Reshaping a nanobody against a DUF4920 protein

The target, a DUF4920 domain-containing protein from Bacteroidota: MDAKIKAKIVEVCPNKGCWLKLELENGETAMVKMKDYGFFLPVAAKGKTVVIDGEVKMKTTSVAELKHYAEDAKKSKAEIDAITKPEKEVRVTAKGIIIVE

The starting nanobody: QVQLQESGGGLVQAGGSLRLSCAASGQTFSLAVMGWFRQAPGKEREFVALIFLSGGTPYYADSVQGRFTISRDNAETTVYLQMNSLKPEDTAVYYCAAVTKSAYILGVPWQYWGQGTQVTVSS

This is the structural model for those sequences.
Amino acid sequence: MDAKIKAKIVEVCPNKGCWLKLELENGETAMVKMKDYGFFLPVAAKGKTVVIDGEVKMKTTSVAELKHYAEDAKKSKAEIDAITKPEKEVRVTAKGIIIVE
Amino acid sequence: QVQLQESGGGLVQAGGSLRLSCAASGQTFSLAVMGWFRQAPGKEREFVALIFLSGGTPYYADSVQGRFTISRDNAETTVYLQMNSLKPEDTAVYYCAAVTKSAYILGVPWQYWGQGTQVTVSS
Repeated sequence: MDAKIKAKIVEVCPNKGCWLKLELENGETAMVKMKDYGFFLPVAAKGKTVVIDGEVKMKTTSVAELKHYAEDAKKSKAEIDAITKPEKEVRVTAKGIIIVE
Repeated sequence: QVQLQESGGGLVQAGGSLRLSCAASGQTFSLAVMGWFRQAPGKEREFVALIFLSGGTPYYADSVQGRFTISRDNAETTVYLQMNSLKPEDTAVYYCAAVTKSAYILGVPWQYWGQGTQVTVSS
């Protein structure tokens, strides 16, 4: 889904062209990569608000996969059994980005 | 290169309205986004509004949402900021700014800035 998204930068990859992490208005985080090029944002851009033009995808990690990861991490049976919902991660492939704050 | 020239600033009573204009000249075909920032005395410059020259929904700072409207003239590269229900807190120098298509793709900060126009809202 193509969208223009206003969000706050919470992490910037220290190597140019890596990624950004955003905090969305609903409190969830998103991982952003530029479609064709790396970002020209310095690490000092952390904390700034941006509008991102891009394709948004949801990645969902199933309950079964989450339980498998918890088993690999040697979680207790009670902790594993408490996993009842898949996790969603917002992934954005950015076509452009504007710093607004 | 691109030059930006603001106009329309002035003194206005609280509750009043004012319309700012920003005329872009030069290689304006290279622009992707235009917008407005403002700086009040003793404060950092803050974002007000932006518009995509390709179309789509403008974006506004929360403090001006519902009171300010950014628009543009398709025949010329001129952007307007209609400011309604003005408050003393809106007193600032208002700057027009622009980002090229290449800067937008790469995430480079705003490249072109006007000289600013003063808006003063008296109580």

The site combines target strands around Lys4, Val51 and Ile98 with a loop around Phe40. The binder's CDR2 sets Phe52 and Tyr59 against Lys4, while its CDR3 lays Tyr104 and Trp110 along target residues 96 to 99 and reaches the loop with Ile105, Leu106 and Val108. Numbering is sequential along each chain, not an antibody scheme.

All structures here, and all judgments of whether binding rises, falls or holds, are computed rather than measured. Each step applies swaps to the template, the best design so far.

Step 1. What would you expect from F52Q+Y59E+L106V+W110M? Prediction: expect much weaker binding. No reliable pose emerges. The swaps remove the binder's Phe52 and Tyr59 rings from target Lys4, and its Trp110 ring from Ile98. Losing so much aromatic surface probably hurts, though no single swap can be blamed.

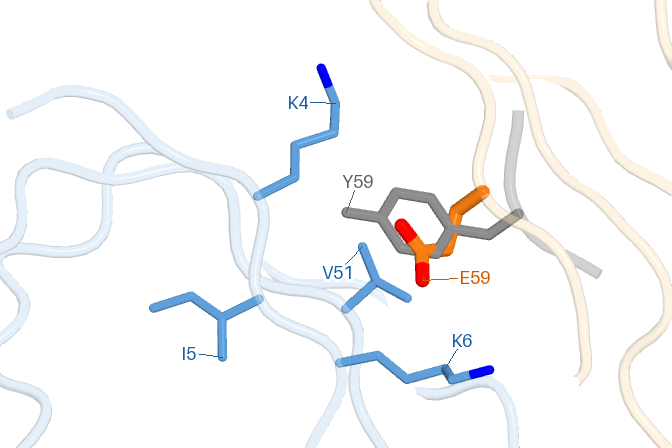
Y59E beside target Lys4, Ile5, Lys6 and Val51, with the old side chain gray, the new one orange and target residues blue. Only one of the repeated predictions is pictured each time, with dashes for its possible hydrogen bonds; the discussion ignores those that don't recur across predictions.

Step 2. How should T57S+T100S+Y104F+L106D rank against the template? Prediction: about level, so the template stays. Binder Phe104 loses tyrosine's hydrogen bond to target Asp53 but keeps its packing and its backbone bond to Ile97, suggesting that the hydroxyl is dispensable here. Binder Asp106 gives up packing on Tyr37 but retains the backbone bond to Phe40. Positions 57 and 100 make no lasting contact before or after.

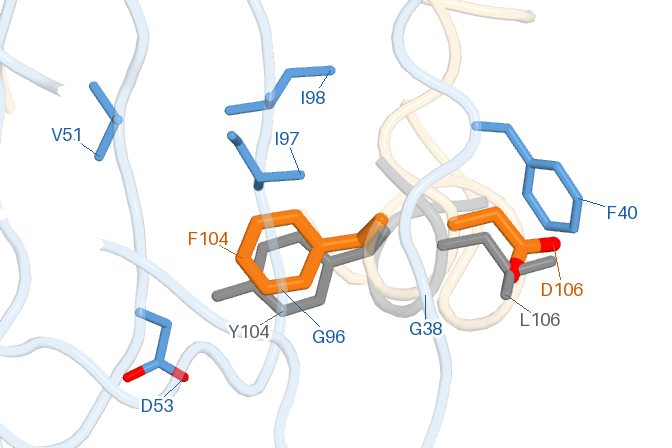
Y104F+L106D with target Phe40, Asp53, Gly96, Ile97 and Ile98.

Step 3. How would binding shift with Y59F+L106G? Prediction: it would probably strengthen, and this becomes the template. Binder Phe59 loses the hydrogen bond to the target's Lys4 backbone but adds Ile5 to its packing on Lys4, Lys6 and Val51. A plain ring may suit this patch of valine and lysine carbon chains. Binder Gly106 surrenders leucine's hold on Tyr37 and Phe40 and only grazes the loop. Neither swap is tested alone.

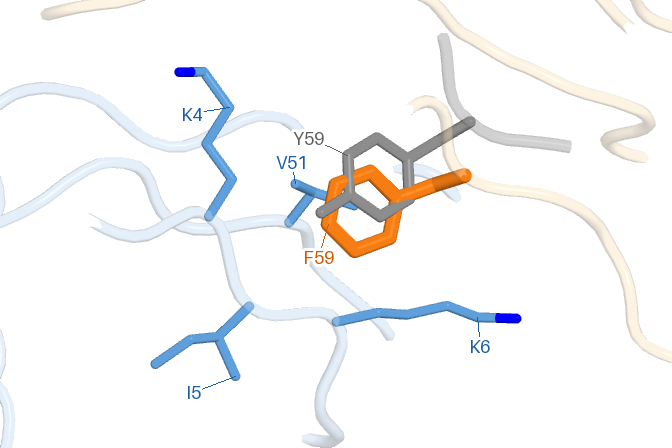
Y59F with target Lys4, Ile5, Lys6 and Val51.

Step 4. Is the binder worse after S54N+G55S+F59Q+I105R? Prediction: no, it binds about the same, and the template stays. Binder Gln59 packs only on target Val51 but restores the hydrogen bond to the Lys4 backbone. Arg105 trades isoleucine's packing on Phe39 for glancing contacts, and positions 54 and 55 contribute little. New packing by binder Phe52 and Thr57 may offset the losses.

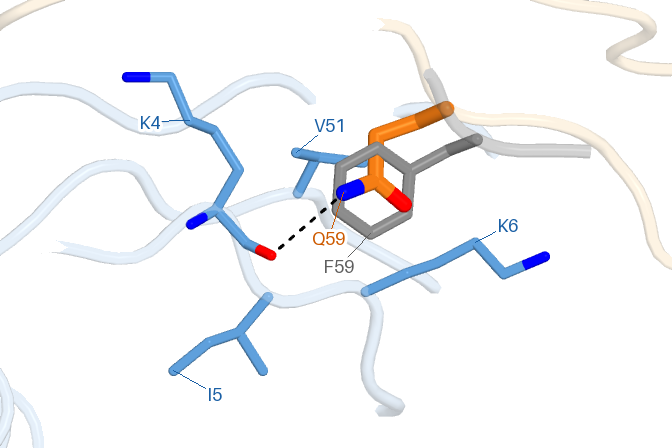
F59Q with target Lys4, Ile5, Lys6 and Val51.

Step 5. What would you expect from P109G? Prediction: expect roughly unchanged binding, and the swap is not kept. Glycine allows more backbone freedom than proline, but neither makes steady target contact at this CDR3 position.

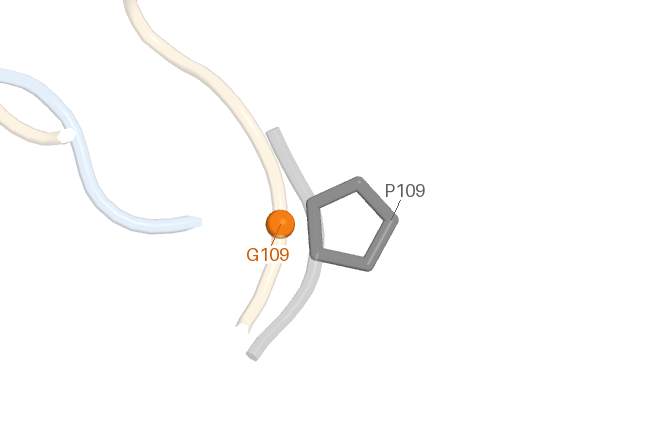
P109G, with no target residue close enough to draw.

Step 6. Where should F52T+S54G+F59R+I105V rank against the template? Prediction: far below it. The variant has no dependable pose. The binder loses both CDR2 rings that pack on target Lys4 and Val51, and Arg59 would bring positive charge near Lys4 and Lys6. Lost packing and repulsion are both plausible causes.

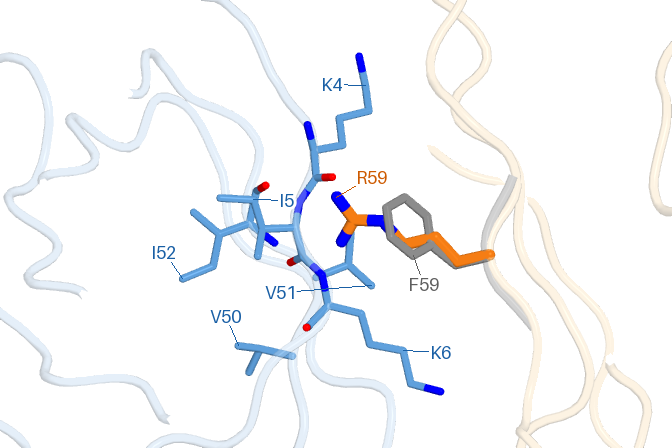
F59R, laid onto the earlier design's pose, with target Lys4, Ile5, Lys6 and Val51.

Step 7. How would binding shift with V99R+Y104S+G107L+W110L? Prediction: it would likely weaken sharply. No convincing complex forms. In the template, binder Val99, Tyr104 and Trp110 all pack on target Ile98. Shrinking both rings and introducing a charge probably disrupts that hydrophobic cluster, while Leu107 may crowd a spot where glycine just brushes Leu41, Ile97 and Ile99.

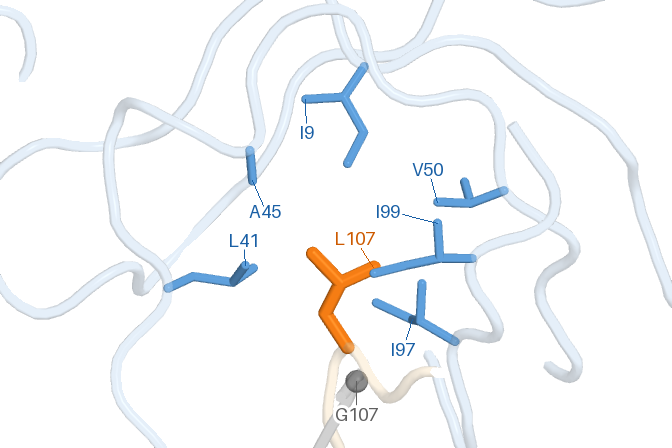
G107L with target Leu41, Ile97 and Ile99.

Step 8. Is the binder worse after F52Y? Prediction: yes, it binds much worse. Binder Phe52 packs on target Lys4 and Val51, and adding just a hydroxyl leaves no trustworthy pose. The contacts do not explain so large a drop.

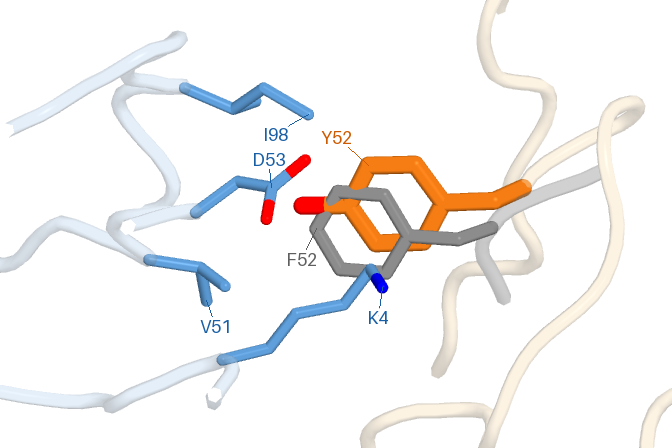
F52Y with target Lys4, Val51, Asp53 and Ile98.

Step 9. What would you expect from F52Y+G55D+I105R+P109G? Prediction: expect much stronger binding, and this becomes the template. Binder Asp55 forms a salt bridge with target Lys4, which glycine only grazed. Tyr52 adds Asp53 to the ring's packing, and Tyr104 gains hydrogen bonds to the Asp53 and Gly96 backbones. Arg105 touches the target lightly, and Gly109 still makes no steady contact. The salt bridge is an appealing explanation, but it is not isolated. Given step 8, the effect of Tyr52 appears to depend on the accompanying swaps.

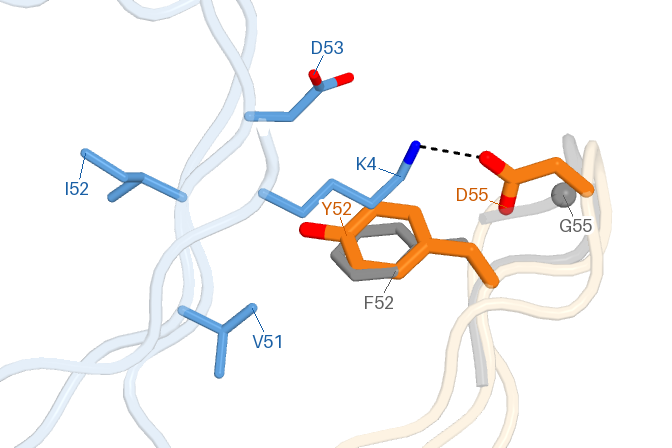
F52Y+G55D with target Lys4, Val51, Ile52 and Asp53.

Step 10. How should V33F+L50W rank against the template? Prediction: far below it. No pose can be assigned with confidence. Binder Val33 and Leu50 rest on target Ile98 and Val51, respectively. Two large rings would preserve hydrophobicity but probably overfill the space.

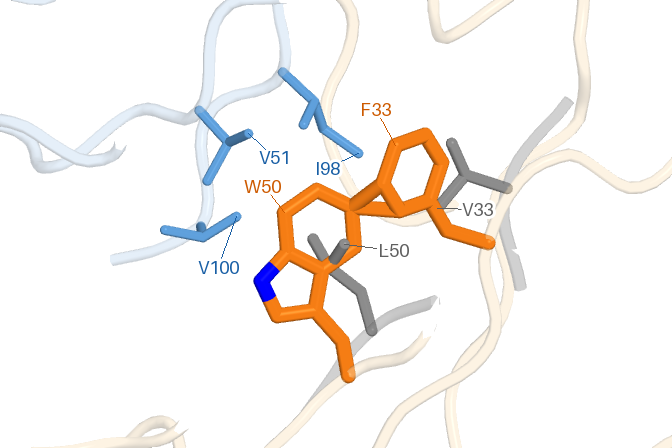
V33F+L50W with target Val51, Ile98 and Val100.

Step 11. How would binding shift with Y52L+Y104I? Prediction: it would likely weaken greatly. The variant finds no reliable pose. Both binder tyrosines pack on target Asp53, and Tyr104 also covers Gly96 to Ile98. Branched aliphatic side chains offer neither a flat face nor a hydroxyl, which may explain the loss.

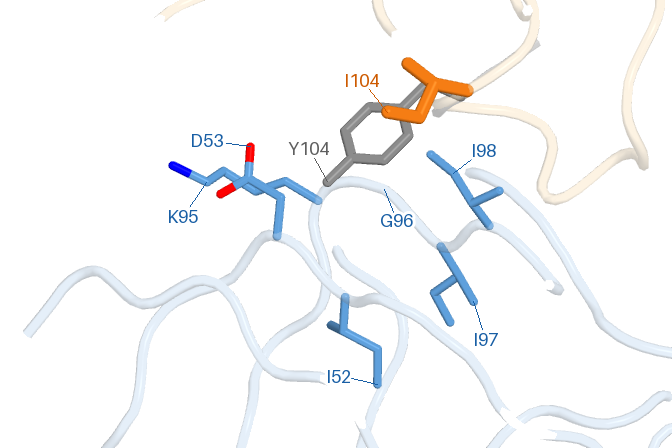
Y104I with target Asp53, Gly96, Ile97 and Ile98.

Step 12. Is the binder worse after Y52L+F59I+Y104W+R105T? Prediction: no, it binds about the same, and the template stays. Binder Leu52 keeps only target Lys4, Ile59 keeps Lys6 and Val51, and Thr105 remains peripheral. Trp104 loses tyrosine's side-chain hydrogen bonds but preserves its packing and the backbone bond to Ile97. Since Leu52 is tolerated here, the missing ring at 104 becomes the likelier problem in step 11.

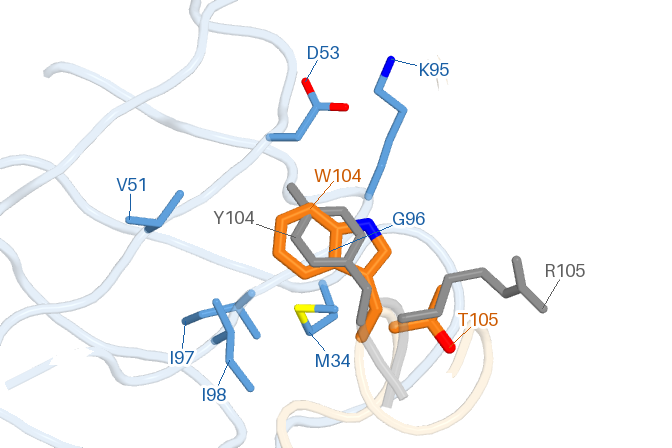
Y104W+R105T with target Met34, Asp53, Lys95, Gly96, Ile97 and Ile98.

Step 13. What would you expect from F59Y+Y104R? Prediction: expect much weaker binding. No credible pose appears. Tyr59 is already accommodated in the starting binder, so suspicion falls on Arg104. Although it could in principle pair with target Asp53, its flexible, charged chain seems a poor substitute for a ring over Gly96 and Ile98.

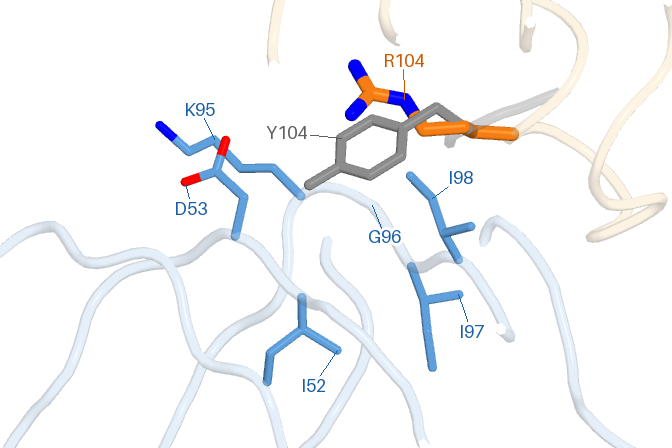
Y104R, laid onto the earlier design's pose, with target Asp53, Lys95, Gly96 and Ile98.

Step 14. Where should V33I rank against the template? Prediction: above it, so this becomes the template. The swap adds one carbon to a hydrophobic CDR1 side chain. Yet valine packs on target Ile98 while isoleucine only skims it, so the contacts do not account for the gain.

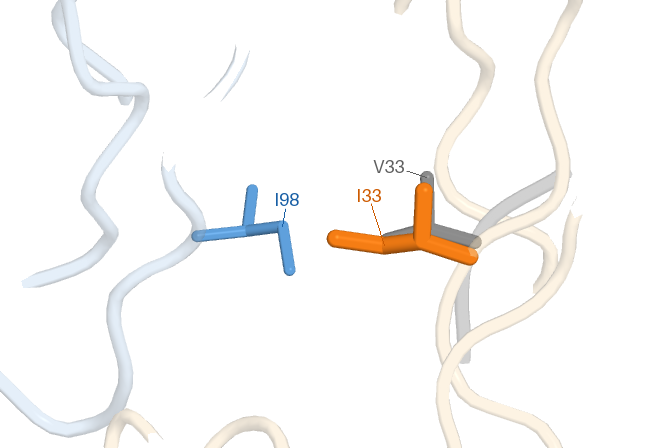
V33I with target Ile98.

Step 15. How would binding shift with I33A+T57A+G106F+V108D? Prediction: it would likely weaken. Binder Ala33 still skims target Ile98, Ala57 still packs on Lys4, Phe106 only brushes the loop, and Asp108 finds no steady partner. Elsewhere, binder Leu50 and Tyr52 gain Ile98, but Phe47, Leu50 and Phe59 lose Glu101, Val51 and Ile5, respectively. A shift in seating may be responsible.

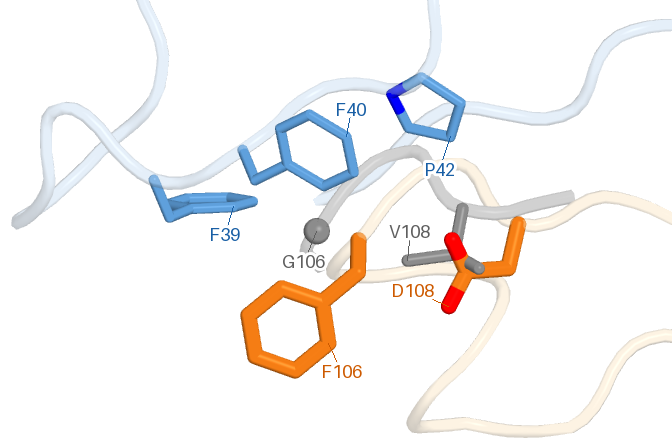
G106F+V108D with target Phe39, Phe40 and Pro42.

Step 16. Is the binder worse after F59W? Prediction: yes, it binds worse. Binder Trp59 packs on the same target residues as phenylalanine, but the salt bridge from binder Asp62 to target Lys6 disappears. The bulkier ring may disturb that pairing.

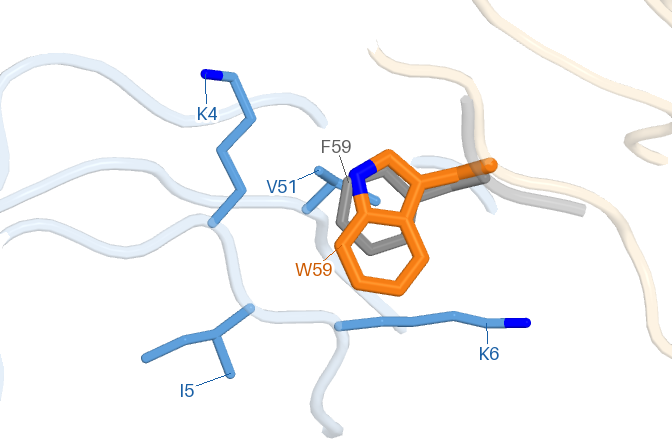
F59W with target Lys4, Ile5, Lys6 and Val51.

The best design is the template from step 14, carrying V33I+F52Y+G55D+Y59F+I105R+L106G+P109G. It is predicted to bind far better than the start, with moderate confidence in the modelled interface.

Its sequence: QVQLQESGGGLVQAGGSLRLSCAASGQTFSLAIMGWFRQAPGKEREFVALIYLSDGTPFYADSVQGRFTISRDNAETTVYLQMNSLKPEDTAVYYCAAVTKSAYRGGVGWQYWGQGTQVTVSS

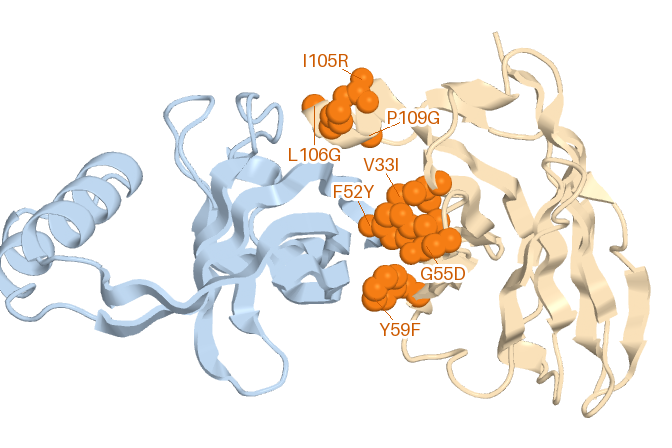
The whole final complex, with the target pale blue, the binder pale orange and side chains that differ from the start as orange spheres.

What does this target want? The predictions favor hydrophobic cover for its strands around Ile98, supplied by binder Val99, Trp110 and an aromatic residue at 104 whose backbone pairs with target Ile97. Tyrosine, phenylalanine and tryptophan all fit at 104, whereas every variant with serine, isoleucine or arginine there fares badly, always alongside other swaps. Binder Phe47 extends the packing to target Val100 and Glu101.

Around target Lys4, Lys6 and Val51, the predictions favor packing from binder Leu50, Tyr52 and Phe59, with the acidic Asp55 and Asp62 meeting the lysines. Tyr52 is favored only together with its step 9 partners. Isoleucine is preferred to valine at binder position 33, while 105, 106 and 109 appear to need little target contact.

The predictions argue against tryptophan at 59 and against large rings at 33 and 50 together. With less certainty, they also discourage a charge at 59, replacing Trp110, or stripping several interface rings at once.